# Minibinder variants against CmtR

The target was the HTH-type transcriptional regulator CmtR.

Target sequence: MARLGKALADPTRCRILIALLEGPEYPARLAERLDLTRSNVSNHLACLRGCGLVVGVGEGRQTRYEIADRRLARAIDDLLGVVLAVDSGAPCLDDEPGGAC

Starting binder: NEMSKKELRELRRYFRKHPEAERAFLRLLPELLKAGRREGESSPKELFERAQGAGRFALNLIRGAKARKNQ

Predicted complex (target, then binder):
Amino acid sequence: MARLGKALADPTRCRILIALLEGPEYPARLAERLDLTRSNVSNHLACLRGCGLVVGVGEGRQTRYEIADRRLARAIDDLLGVVLAVDSGAPCLDDEPGGAC
Amino acid sequence: NEMSKKELRELRRYFRKHPEAERAFLRLLPELLKAGRREGESSPKELFERAQGAGRFALNLIRGAKARKNQ
Repeated sequence: MARLGKALADPTRCRILIALLEGPEYPARLAERLDLTRSNVSNHLACLRGCGLVVGVGEGRQTRYEIADRRLARAIDDLLGVVLAVDSGAPCLDDEPGGAC
Repeated sequence: NEMSKKELRELRRYFRKHPEAERAFLRLLPELLKAGRREGESSPKELFERAQGAGRFALNLIRGAKARKNQ
């Protein structure tokens, strides 16, 4: 079955997880936002669900996906936020040229 | 899709340079190890593979941020 290690090795599945940090979303909308086919997104979501990273919430005939746990989502968001702050050149205390981090 | 030695060095270098990112990663790692599992349910092999995946995820974030900056 899809293991978490293999699930996270694929950059496309990582992009899907990051998109879900913004909130629950339908596979069709994820496909549109990420420029992927609907079936490709559905396959990736199945892998993510299988390893426990996302859950599907049924809304009639449609399913919205979200990150399975608030602590997991917060931890992903925290790491992403730090990485983006470092890359944006925000002031910091390290001695890198061009930035005071 | 396990991390190569080169990728692991890249990640370690990044965390050495940016301790705040390392701290955030260390908070993320237990959540990834626990995902979809009860405490103690994972085999040592599964835990190792999950840790590899966590490292790859962090590297994907770092590389993605760098690509945007260079555009």

All structures and outcomes were computed rather than measured, with each effect judged by comparing predicted interfaces.

## E2N/L61I

The starting binder served as the first reference. Its E2, in a loop, had no lasting target contact, while L61 in helix 3 lay against target I18, L79 and L80. The prediction for E2N/L61I was that binding went up, and it became the reference.

N2 remained uninvolved. I61 kept target L79 and L80 but traded I18 for V83, and binder N60 gained target P11. Isoleucine branches nearer the backbone and may fit this hydrophobic patch better, although neither mutation was tested alone.

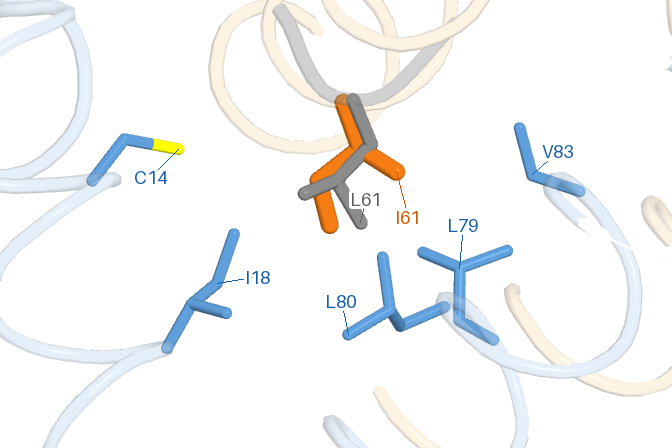
L61I near target I18, L79, L80 and V83, with the old side chain gray, the new one orange and target residues blue. Throughout, dashed lines are the polar contacts of just the one model drawn; the text follows the consensus of the predictions, so the two can differ.

## A35S/I61F

Binder A35 in helix 2 grazed target L4, C51, G52 and L53, while I61 rested on target L79, L80 and V83. Predicted affinity following A35S/I61F decreased sharply from the reference.

The binder could not be placed reliably. A rigid phenyl ring may have crowded its patch, or serine's hydroxyl may have suited its largely nonpolar surroundings poorly.

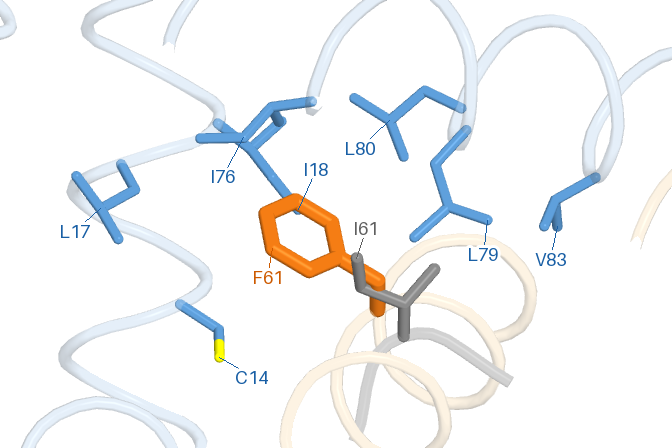
I61F among target I18, I76, L79, L80 and V83.

## I61M/K69D

This variant changed I61 again, along with K69 in helix 3, which hydrogen-bonded to the backbone of target D87. The mutant was expected to bind less avidly than the reference.

M61 retained target L79 and L80 but lost V83, and binder D69 put a negative charge beside target D87. Lost packing, charge repulsion or both could account for the decline.

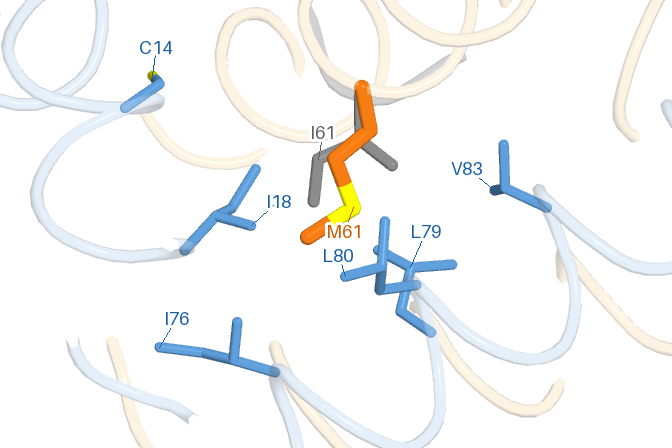
I61M beside target L79, L80 and V83.

## A21E/E31G

In binder helix 2, A21 brushed target L79 and V82, while E31 leaned on target R71 and L72, near the target's like-charged D69. Against the reference, modelled binding of A21E/E31G was far weaker.

No dependable complex emerged. Glutamate at 21 would bring charge toward hydrophobic residues, while glycine at 31 would remove packing and could loosen the helix.

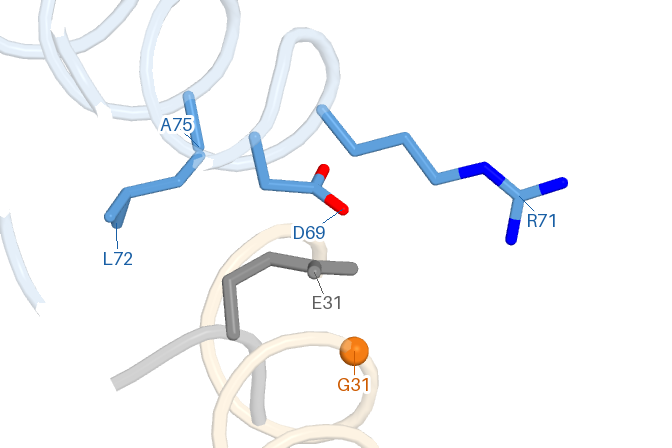
E31G laid onto the reference pose, near target D69, R71 and L72.

## E20D/N60W

Binder E20 in helix 2 contacted target V82, and N60 in helix 3 sat against target P11 and C14. The computed call for E20D/N60W was that binding went down.

The shorter D20 only skimmed V82. W60 kept C14 and reached target R15 and I18 but left P11, while binder F57 also gained I18. The added aromatic packing apparently did not make up for what was lost.

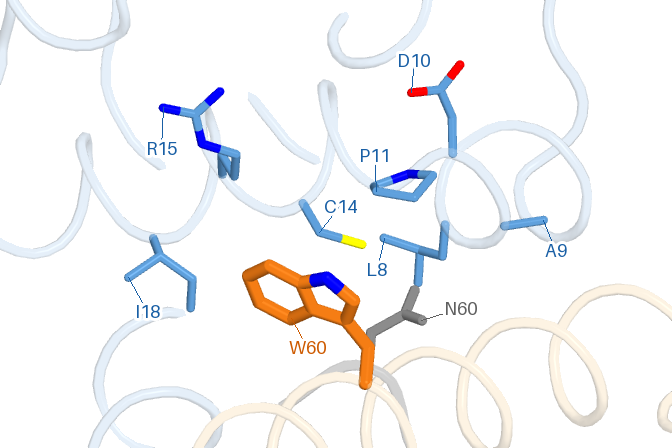
N60W with target P11, C14, R15 and I18.

## G53Y

G53 in binder helix 3 made only glancing contact with target G5 and L8. Relative to the reference, predicted affinity following G53Y fell steeply.

The binding arrangement became uncertain. Glycine probably lets the two helices approach closely here, leaving no room for tyrosine. Sparse contact does not always mean empty space.

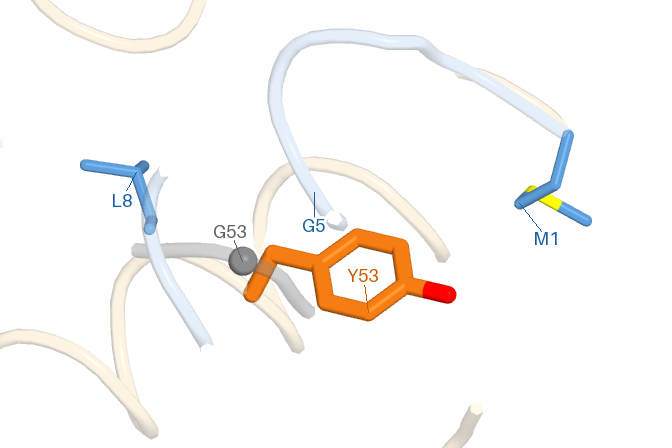
G53Y near target M1, G5 and L8.

## R27W/N60Y

Binder R27 in helix 2 just reached target A75, and N60 met target P11 and C14. The R27W/N60Y mutant was expected to bind far less avidly than the reference.

Its contacts could not be assigned. Both variants with an aromatic residue at 60 had now lost ground, suggesting that bulk fits poorly there, though each carried another mutation.

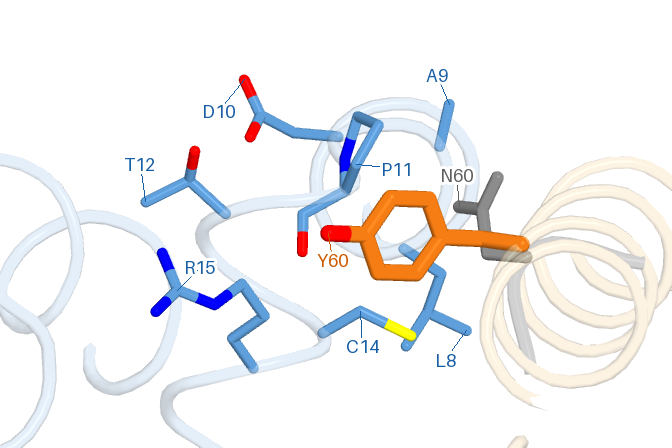
N60Y laid onto the reference pose, near target P11, C14 and R15.

## N60L/I62E

N60, next to target P11 and C14, was changed along with its helix 3 neighbor I62, which covered target V83. N60L/I62E came out far weaker than the reference in predicted binding.

No trustworthy placement resulted. Leucine would remove a polar amide, and glutamate would set a charge against valine; either might be costly.

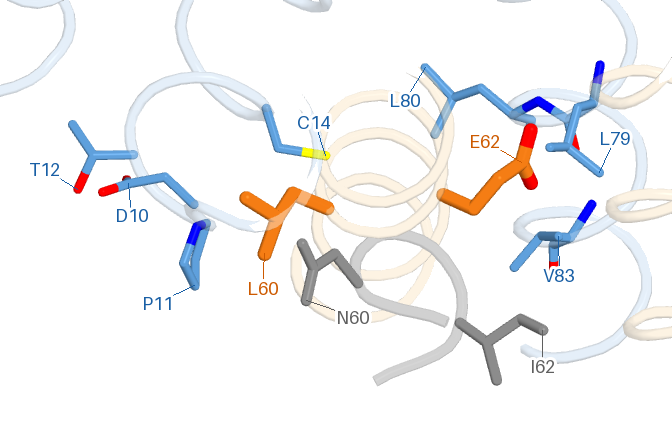
N60L/I62E laid onto the reference pose, with target P11, C14 and V83.

## Y14M/E49Y

Binder Y14 in helix 1 touched target V83, and E49 in helix 3 formed a salt bridge with target R3. The forecast for Y14M/E49Y put binding far below the reference.

The complex was too uncertain to interpret. Losing the ring at 14 or the charge pair at 49 could have contributed.

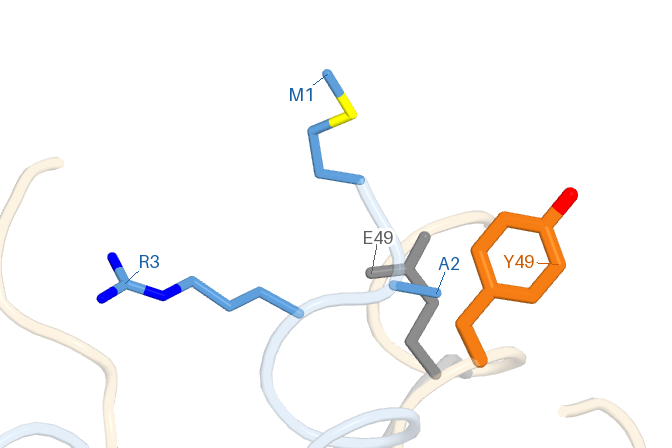
E49Y beside target M1, A2 and R3.

## K69R

Binder K69 lay against target D87 and hydrogen-bonded to its backbone. Predicted affinity following K69R was maintained, and the reference stayed unchanged.

R69 still leaned on D87, with a salt bridge replacing the backbone bond. Either long, positive side chain seemed to suit this acidic neighbor.

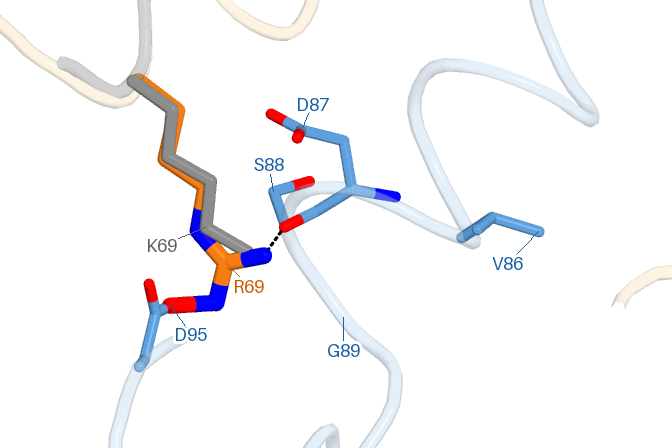
K69R near target V86, D87 and S88.

## E31D

Binder E31 rested on target R71 and L72, close to target D69. The E31D mutant was expected to bind much less avidly than the reference.

The binder's position was left unresolved. Aspartate keeps the charge but is one methylene shorter and less favorable in helices, so reach or helix stability probably mattered, consistent with A21E/E31G.

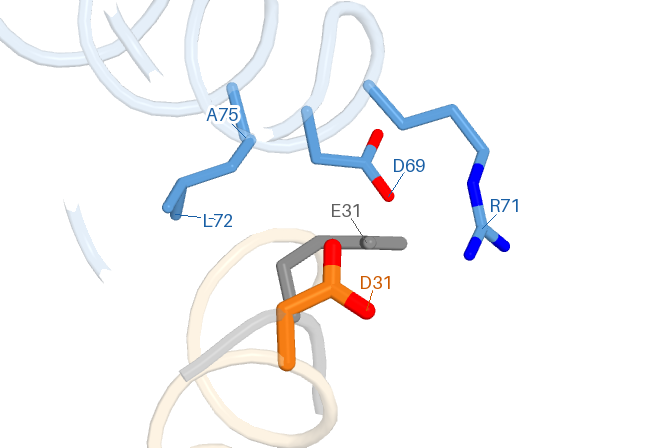
E31D with target D69, R71, L72 and A75.

## A21S/R27N

Both helix 2 residues made light contact, A21 with target L79 and V82, and R27 with target A75. Compared with the reference, computed binding of A21S/R27N was far weaker.

There were no reliable contacts to explain this. Both replacements favor helices less than the originals, which may have unsettled helix 2.

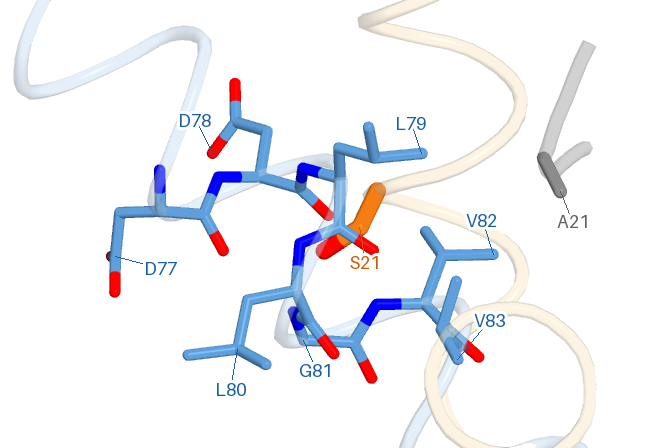
A21S laid onto the reference pose, near target L79 and V82.

## A35I

The methyl group of binder A35 only skimmed target L4, C51, G52 and L53. The prediction for A35I was that binding went up greatly, and it became the reference.

I35 settled against target L4 and G52. Binder L32 also gained L4, although binder L28 lost target I76. The larger hydrophobic side chain probably filled space that alanine had left open, which the serine tried earlier could not do.

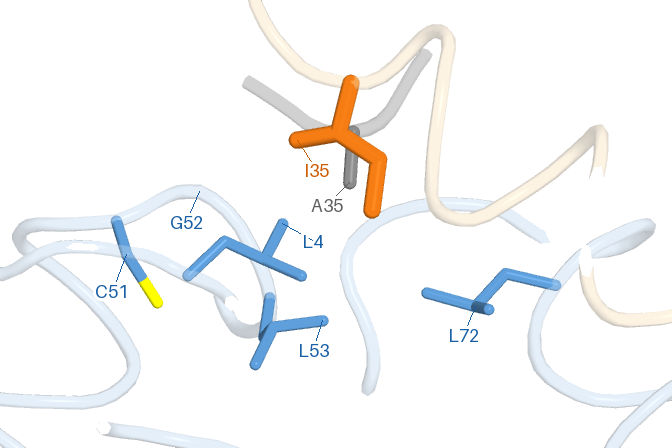
A35I among target L4, C51, G52, L53 and L72.

## R27Q/A54K

Binder R27 brushed target A75, and A54 in helix 3 grazed target L8. Modelled affinity following R27Q/A54K dropped far below the new reference.

No convincing arrangement was found. Lysine may have forced length and charge into a tight, nonpolar spot. However, every variant lacking R27 fared badly, and none isolated its role.

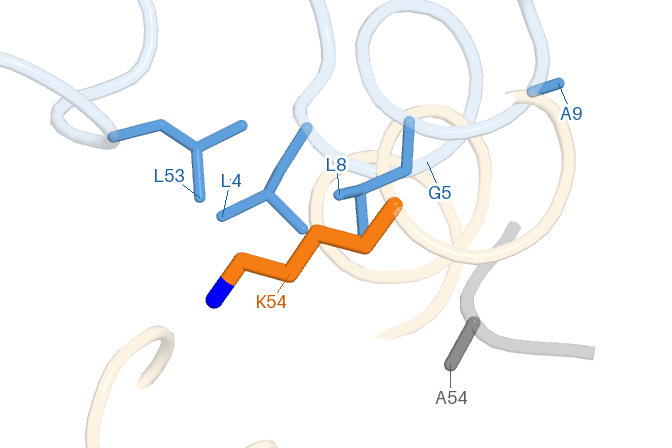
A54K laid onto the reference pose, near target L4, L8 and L53.

## A54L/I62V

In binder helix 3, A54 lightly touched target L8 and I62 lay on target V83. The A54L/I62V mutant was predicted to bind far less avidly than the reference.

The complex could not be modelled with confidence. Since leucine is uncharged, size may be the shared problem at 54, though shortening I62 could also have cost packing.

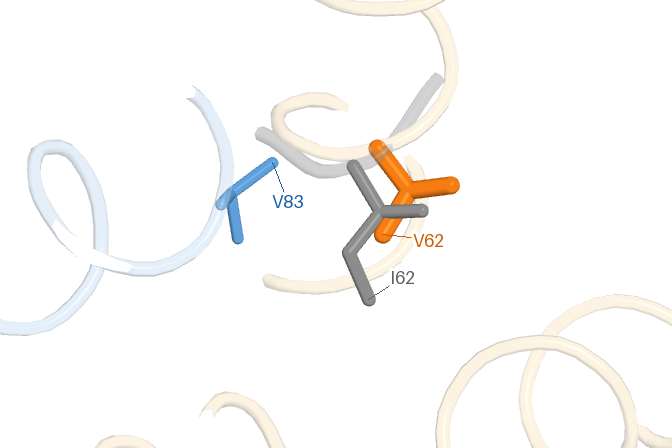
I62V beside target V83.

## H18M

H18, in the loop between binder helices 1 and 2, rested on target V86. Against the reference, predicted binding of H18M was far weaker.

M18 still contacted V86, while binder L32 lost target L4 elsewhere. These modest changes did not readily explain so large a drop.

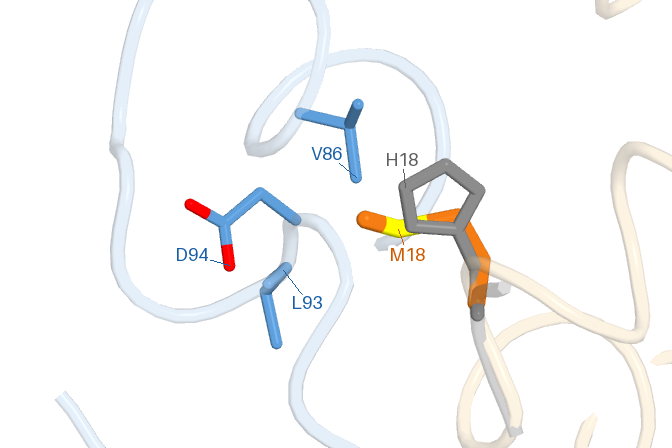
H18M near target V86, L93 and D94.

## E49F

In this reference, binder E49 contacted target R3 and G5 and hydrogen-bonded to the backbone of target G5 and K6. The computed call for E49F was that binding went down.

F49 kept only R3. Binder I35 lost target L4, while binder L28 regained target I76. A phenyl ring cannot replace a carboxylate's hydrogen bonds, so this site probably prefers glutamate, as Y14M/E49Y also hinted.

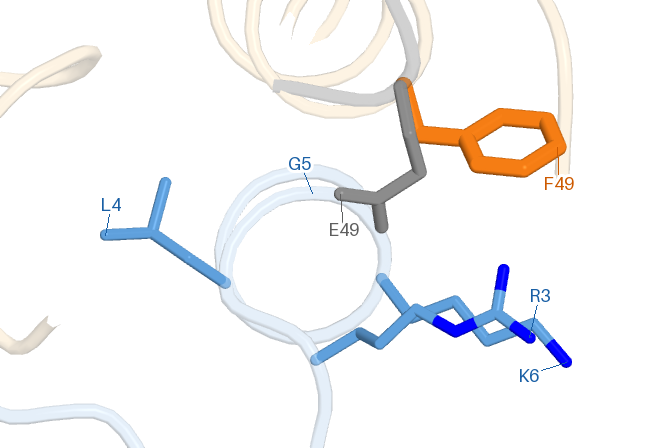
E49F with target R3, L4, G5 and K6.

## E20R/R50V

Binder E20 touched target V82, and R50 in helix 3 lay against target L4. Predicted affinity following E20R/R50V increased, making this variant the reference.

R20 only grazed V82, while V50 kept L4. Binder I35 gained target L72 and binder E39 gained target C51 and G52, although binder L32 lost L4. A compact hydrophobic valine may suit L4 better than arginine did, but the two mutations' effects were not separated.

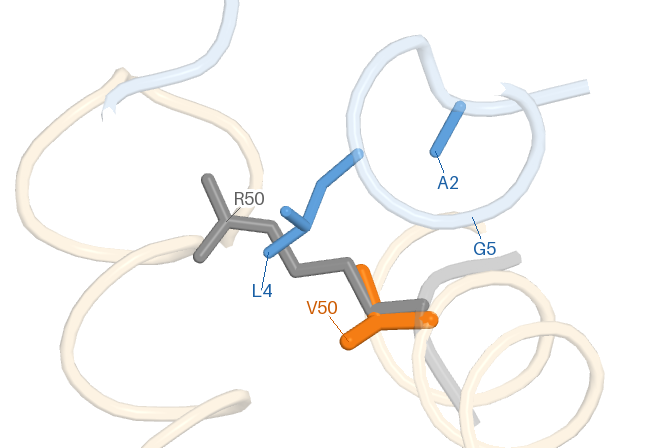
R50V near target A2, L4 and G5.

## K34R

K34 in binder helix 2 sat near target R71, another positive residue. The K34R mutant was expected to bind about as well as the reference, and was not carried forward.

R34 leaned on R71 with the like charges still close. Binder E31 formed a salt bridge with R71 but left target L72 and D69, and binder R38 paired with that aspartate. The gains and losses may have cancelled.

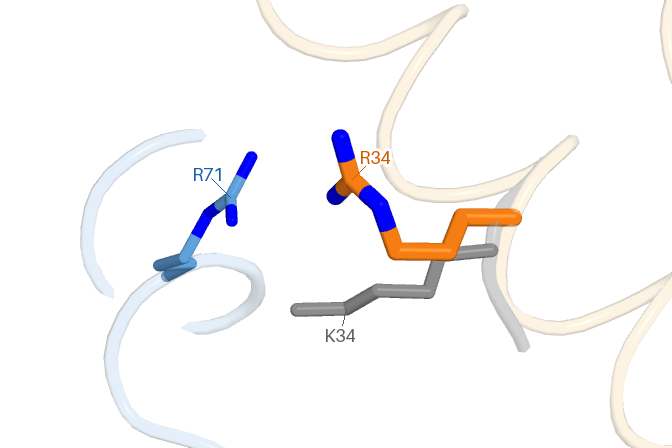
K34R beside target R71.

## The final design and what CmtR wants

The best design was E2N/E20R/A35I/R50V/L61I, predicted to bind far better than the start, with a confidently modelled interface.

Final binder: NNMSKKELRELRRYFRKHPRAERAFLRLLPELLKIGRREGESSPKELFEVAQGAGRFALNIIRGAKARKNQ

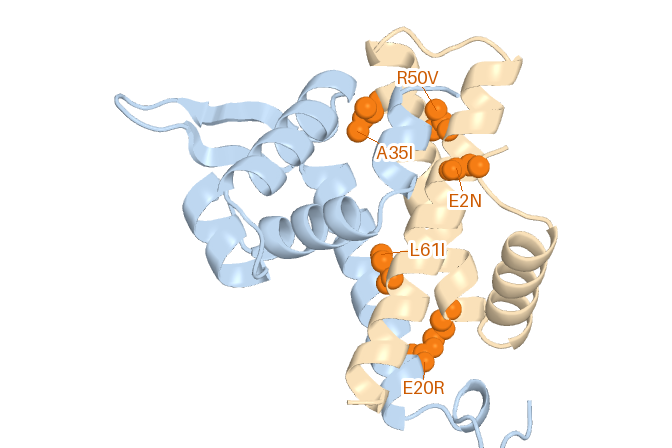
The final complex, with the target pale blue, the binder pale orange and side chains that differ from the start as orange spheres.

The predictions favored a hydrophobic face on binder helices 2 and 3. A24, L28 and L32 met target L79, A75 and L8 respectively, F57 spanned target L8, C14, L17 and I76, and I61 and I62 together covered target L79, L80 and V83. The clearest single gain came from a larger aliphatic side chain at 35, beside target L4 and G52. V50 and I61 were favored only as parts of double mutations.

Around that face, the predictions favored keeping binder H18 against target V86, the full length of E31 against target R71 and L72, and glutamate at 49, which joined binder E41 in hydrogen-bonding to the target's N-terminal backbone. Either lysine or arginine at binder position 69 suited target D87.

They argued against bulk at binder position 53 and, less certainly because the mutations came in pairs, against enlarging A54, replacing R27 or N60, or placing acidic residues at 21, 62 or 69.